Scientist: The target is UPF0102 protein A2763_04520, from the Parcubacteria group: MRKNVGKGGEDIACQFLERKGYKIVERNYRQKWGEIDIIAEKEGTVRFVEVKTVSRENPSYRPEELIHTTKLRKVARTAALYMEGKQDNREFQIDAVTVVMNEVTRIARCKLFEQVLEDNL

The starting binder is a nanobody, numbered sequentially rather than by an antibody scheme: QVQLQESGGGLVQPGGSLRLSCAASGTDVSKHYMGWYRQAPGKERELVASITPEGYQFYAESVEGRFTISRDNVKNTLYLQMNSLKPEDTAMYYCRDKDSGSWGQGTQVTVSS

Where do they meet?

Colleague: The target offers a helix carrying D11, I12, Q15, F16 and R19, and strands carrying M101 and R106 through C110. In the binder's CDR2, Q57 pairs backbone to backbone with target R106 and A108, while F58 lies between helix and strand. Binder Y33, in CDR1, and framework residues E46, L47 and A60 meet the helix. These structures and all effects on binding are a model's predictions, not measurements.

Scientist: What would you expect from F58D in the binder?

Colleague: Weaker binding, likely. The phenylalanine rests against target I12, Q15, F16 and C110. Aspartate keeps only I12 and forms a salt bridge with target R19, which loses its bonds to binder E46 and L47. Even with a new hydrogen bond from binder K98 to target Q15, that seems a poor trade.

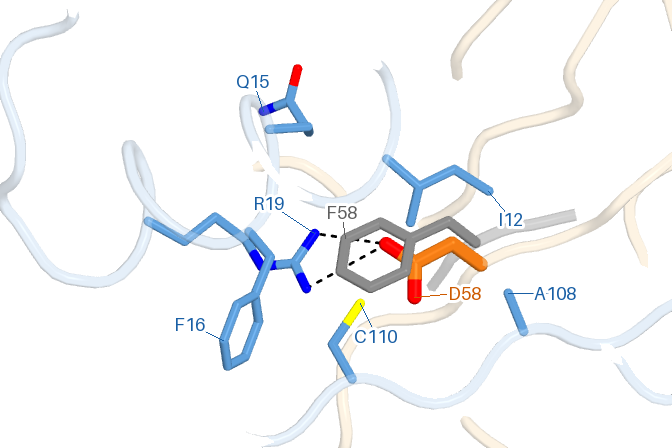
F58D beside target I12, F16 and R19, with the old side chain gray, the new one orange and target residues blue. Each close-up shows one of several predicted models, with close polar atoms joined by dashes; the text goes by what most predictions agree on, which may be fewer bonds.

Scientist: I wonder whether Y56I makes it a weaker binder.

Colleague: Yes, it is predicted to be weaker. This CDR2 tyrosine lies against target M101 and R106. Isoleucine keeps both and adds target I12, so lost contacts don't explain it. Perhaps a flat ring suits that surface better than a branched chain.

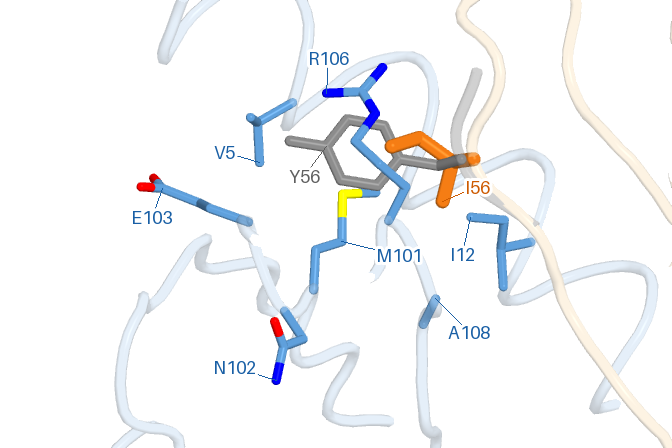
Y56I near target I12, M101 and R106.

Scientist: Would G55Q+F58W make the binder better?

Colleague: Probably not; it looks far worse. Binder position 55 only grazes target R106 either way. Tryptophan keeps target I12 and F16 but exchanges Q15 and C110 for R19, which binder A60 no longer touches. The ring may be too large, though losing glycine's flexibility could also matter.

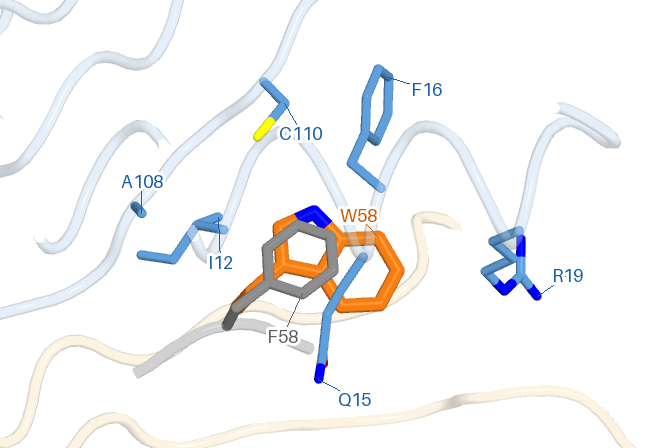
F58W among target I12, F16, R19 and C110.

Scientist: Does S50P+E54D reduce affinity?

Colleague: Yes, predicted affinity falls. Both sit in CDR2. Proline touches target Q15 but lacks serine's hydrogen bond to it, while the shorter aspartate keeps a backbone hydrogen bond to target R106 and loses N4. Binder F58 also leaves target C110. Either change could be responsible.

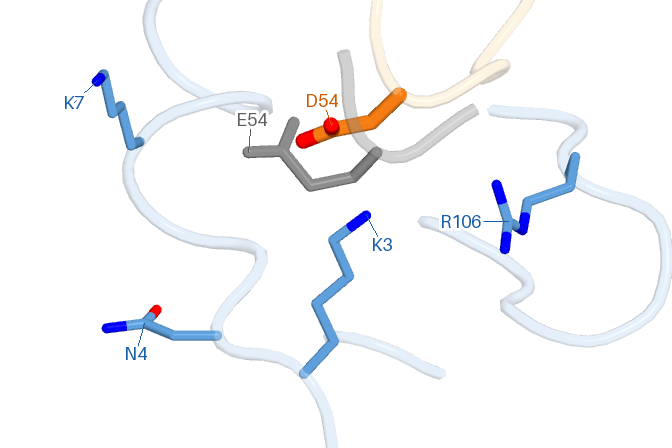
E54D near target N4 and R106.

Scientist: Is S50D an improvement over the working design, still the starting sequence?

Colleague: No, it's a large predicted step backward. Serine's hydrogen bond to target Q15 gives way to a glancing contact, and binder A60 loses target R19. A charge without a partner is probably costly here.

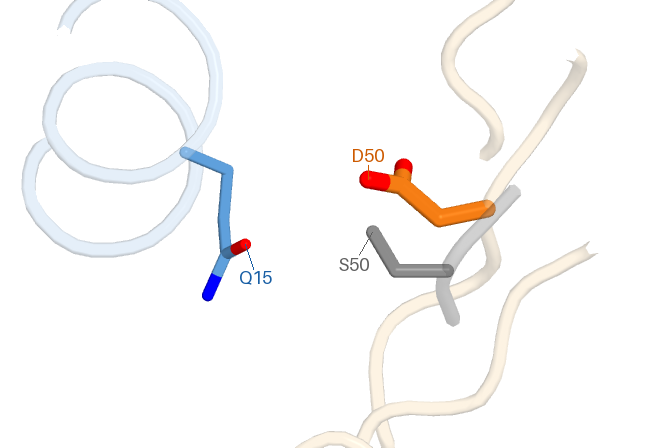
S50D beside target Q15.

Scientist: What should I expect from E54G+K98E?

Colleague: Much weaker binding, likely. Binder E54 contacts target N4 and R106, and K98, in CDR3, just brushes target E18. The variant can't be placed reliably, so its contacts are unknown. Repulsion between the new glutamate and target E18 is one guess.

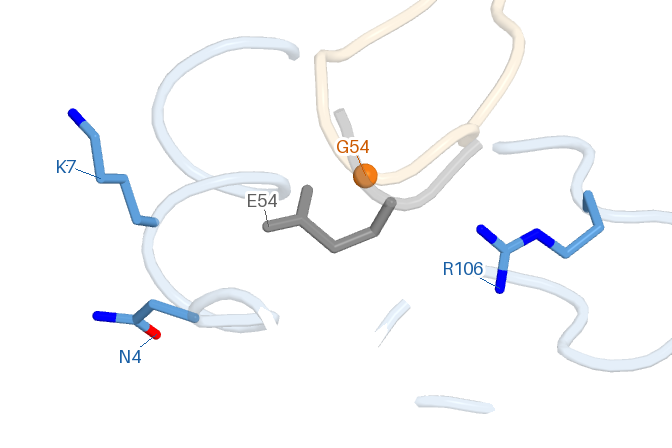
E54G near target N4, K7 and R106.

Scientist: Can you tell me whether Y56I+F58S weakens binding?

Colleague: Yes, greatly, in the prediction. The binder gives up the ring against target M101 and R106 and the ring against target I12, Q15, F16 and C110. No dependable arrangement emerges, plausibly because too much nonpolar surface is gone.

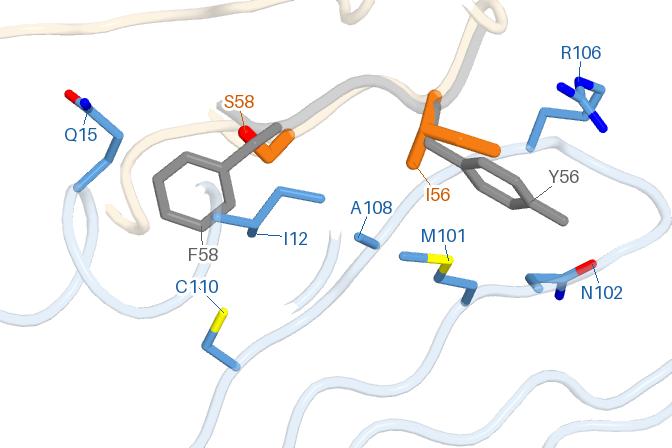
Y56I+F58S with target I12, M101, R106 and C110.

Scientist: Would S50D+Y56L make it better?

Colleague: Probably not; it looks much worse. The original residues engage target Q15, M101 and R106, but where their replacements sit is uncertain. S50D alone is already very damaging, so leucine's share is unclear.

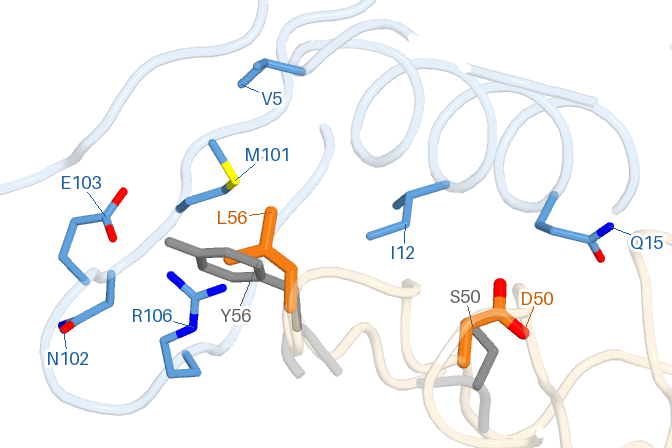
S50D+Y56L with target Q15, M101 and R106.

Scientist: Does Y56F+Q57M lower affinity?

Colleague: No, it raises predicted affinity, and this becomes the working design. Phenylalanine keeps target M101 and R106 and adds E103. Methionine preserves the backbone pairing with target R106 and A108 and now also lies against R106. Arginine's hydrocarbon stem may welcome nonpolar neighbors, but neither change can take the credit alone.

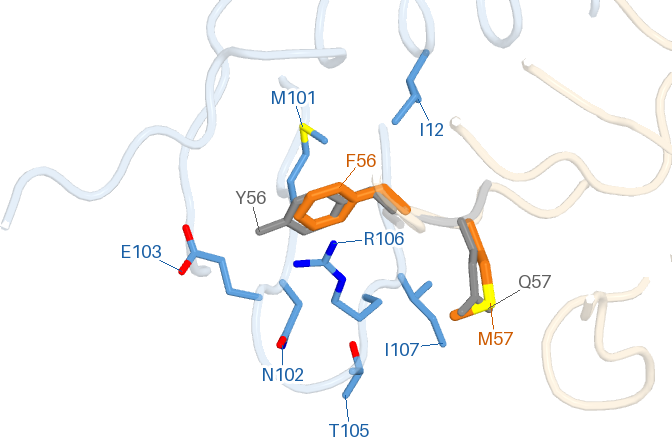
Y56F+Q57M beside target M101, E103 and R106.

Scientist: Is F58E an improvement on that?

Colleague: No, it's a predicted step backward. Packing against target I12, F16 and C110 is replaced by a hydrogen bond to Q15 and a salt bridge with R19. Binder E46, L47 and A60 lose interactions with that arginine. Like aspartate, glutamate seems to compete with the framework for it.

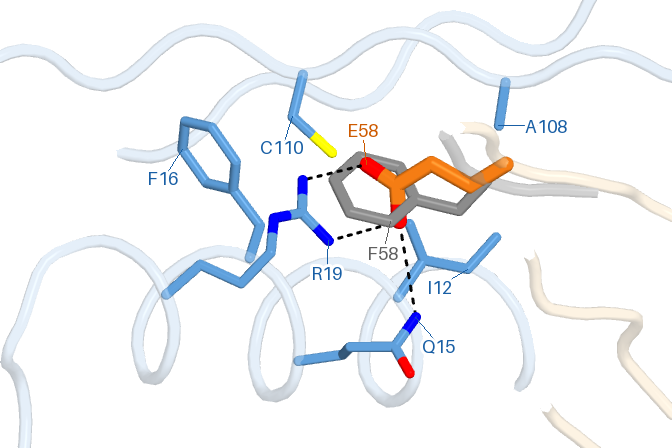
F58E among target Q15, F16, R19 and C110.

Scientist: What would you expect with S50Y+F56A?

Colleague: Far weaker binding, probably. A bulky ring replaces the serine bonded to target Q15, and a methyl group replaces the side chain against target M101, E103 and R106. With no trustworthy placement, crowding at one spot and a gap at the other remain conjecture.

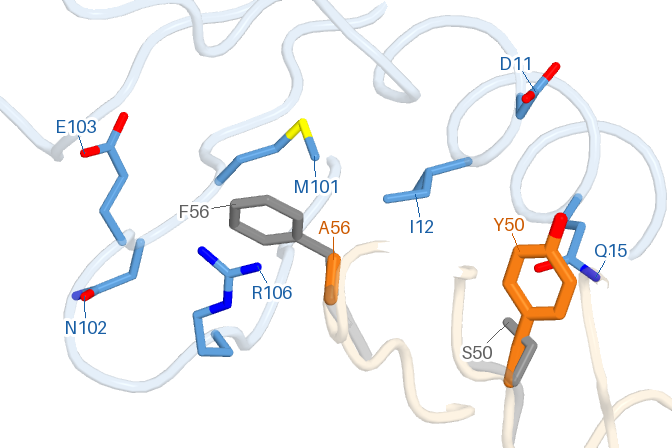
S50Y+F56A laid onto the earlier design's pose, near target Q15, M101 and R106.

Scientist: I wonder if S50T+T52M gives a weaker binder.

Colleague: Yes, weaker as modelled. In CDR2, methionine extends position 52's contact from target I12 to G8 and M101 as well. But threonine at 50, despite its hydroxyl, misses the hydrogen bond to target Q15. That loss may outweigh the added packing, or methionine may itself fit poorly.

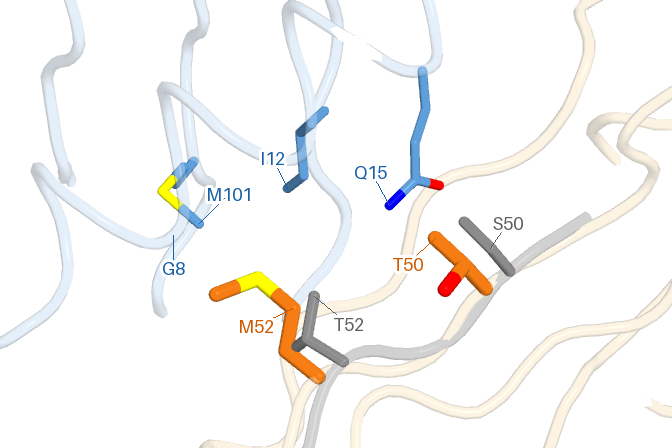
S50T+T52M with target G8, I12, Q15 and M101.

Scientist: Would H32N+E54G make the binder better?

Colleague: Probably, yes, and both changes carry forward. Binder position 32, in CDR1, has no lasting target contact before or after, and glycine keeps glutamate's backbone hydrogen bond to target R106. The contacts don't explain the gain. It does cast suspicion on K98E in the earlier pairing with E54G, although the background differs.

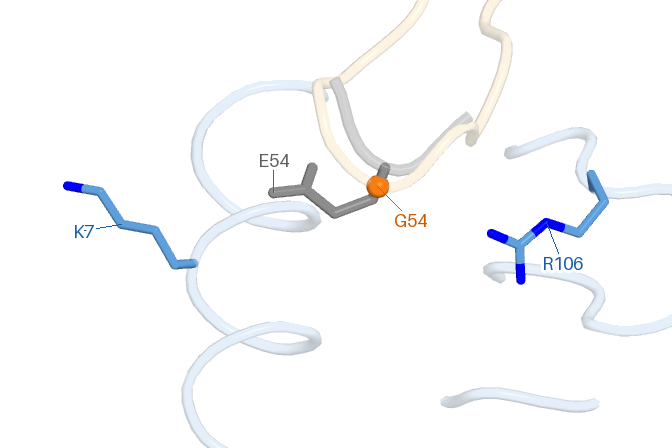
E54G near target K7 and R106.

Scientist: Does T52L+F56L reduce affinity?

Colleague: Yes, computed affinity drops sharply. Leucine at 52 keeps target I12 and adds G8, while leucine at 56 keeps target M101 and R106 and swaps E103 for A108. That hardly accounts for the drop, though it fits a preference for a small residue at 52 or a ring at 56.

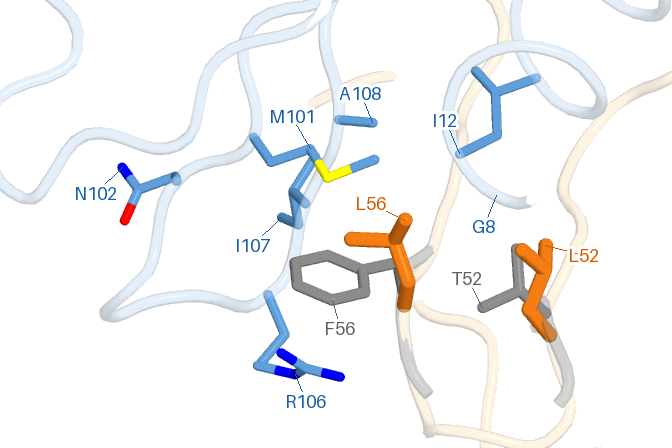
T52L+F56L with target G8, I12, M101 and R106.

Scientist: Is G55E an improvement over the working design?

Colleague: No, it's predicted to be on par, and isn't kept. A faint contact with target R106 becomes a backbone hydrogen bond, but no salt bridge appears. Placing an acid near an arginine doesn't guarantee that they pair.

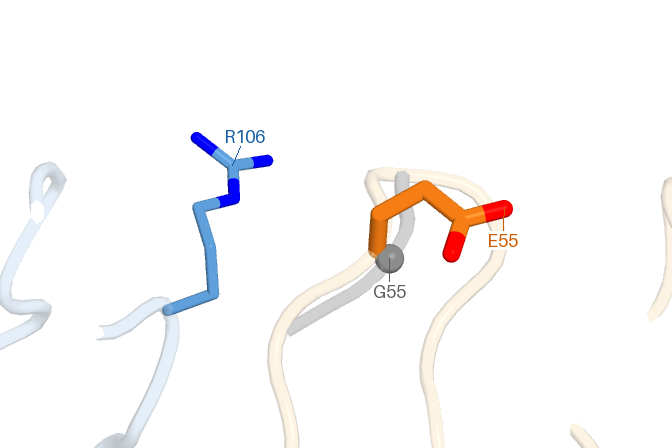
G55E beside target R106.

Scientist: What would you expect from Y33L?

Colleague: Stronger binding, probably, so it joins the working design. Tyrosine leans on target D11 and Q15 and hydrogen-bonds to Q15. Leucine keeps the packing without the bond. That bond is apparently dispensable, and a smaller nonpolar side chain may sit more comfortably on the helix.

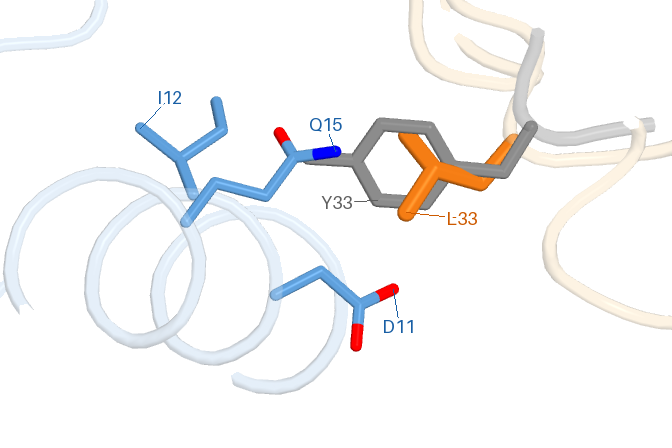
Y33L against target D11, I12 and Q15.

Scientist: Might D28T+S100L make it a weaker binder?

Colleague: Not weaker, just equivalent in the prediction, and the working design stays as it is. Binder positions 28, in CDR1, and 100, in CDR3, make no consistent target contact before or after, which probably explains the indifference.

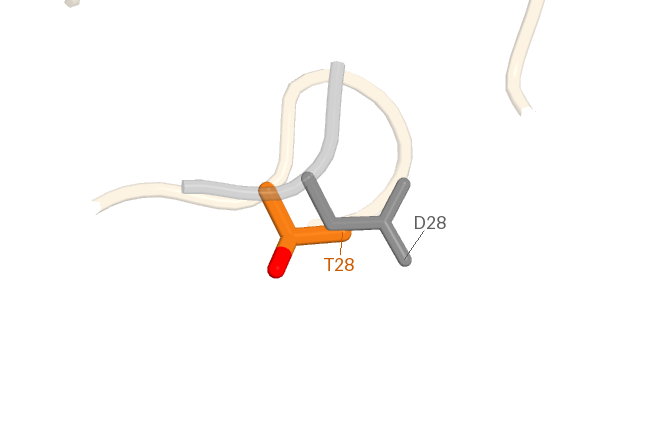
D28T, with no target residue close enough to draw.

Scientist: Would S50K+M57Y improve it?

Colleague: Probably not; it looks far worse. Lysine trades the hydrogen bond to target Q15 for a salt bridge with D11, while tyrosine keeps methionine's contacts and adds target I107. The binder shifts, its E46 and L47 losing their bonds to target R19 and its T52 leaving target I12. Accommodating the long lysine may be what moves it.

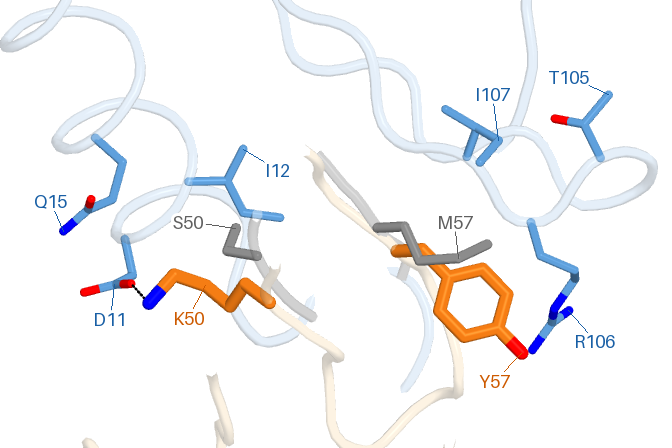
S50K+M57Y with target D11, Q15, R106 and I107.

Scientist: Does S50D+F58M reduce affinity?

Colleague: Yes, predicted affinity falls greatly. Aspartate loses serine's hold on target Q15, and methionine keeps only target I12 from the ring's contacts. Binder E46 and L47 again lose their bonds to target R19. S50D could explain the drop by itself, so methionine's effect is uncertain.

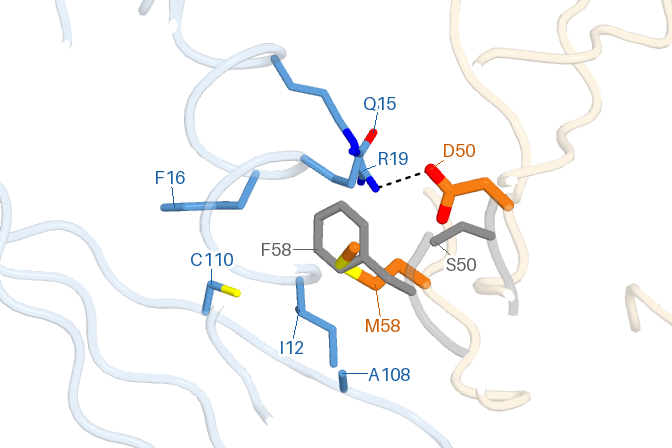
S50D+F58M among target I12, Q15, F16 and R19.

Scientist: Which design comes out best overall?

Colleague: H32N+Y33L+E54G+Y56F+Q57M, predicted to bind far better than the start, with a confidently modelled interface: QVQLQESGGGLVQPGGSLRLSCAASGTDVSKNLMGWYRQAPGKERELVASITPGGFMFYAESVEGRFTISRDNVKNTLYLQMNSLKPEDTAMYYCRDKDSGSWGQGTQVTVSS

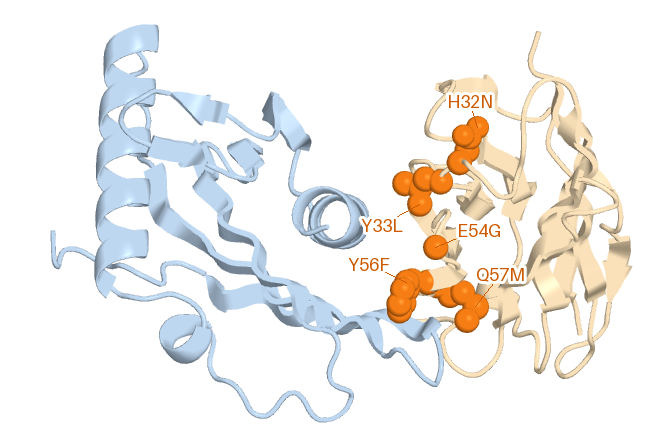
The final complex, with the target pale blue, the binder pale orange and side chains that differ from the start as orange spheres.

Scientist: So what does this target want from a binder?

Colleague: The predictions favor a CDR2 that spans helix and strand. They favor phenylalanine at binder position 58, against target I12, Q15, F16 and C110, and a small serine at 50, hydrogen-bonded to target Q15. Binder 56 seems to need an aromatic ring against target M101 and R106, and leucine beats tyrosine at 33.

The backbone at binder 57 pairs with the target strand. Methionine there is favored together with F56, as glycine at 54 is together with N32, though none is isolated. Around this core, binder T52 meets target I12, binder Y59 and E64 meet target I107 and R109, and binder E46, L47 and A60 hold target R19.

The predictions argue against acids at binder 50 or 58 and against removing the ring at 56. Bulkier residues at 50, 52 or 58 also look risky, though that evidence comes from combined changes. Above all, they disfavor gaining a salt bridge at the cost of existing packing and the framework's hold on target R19.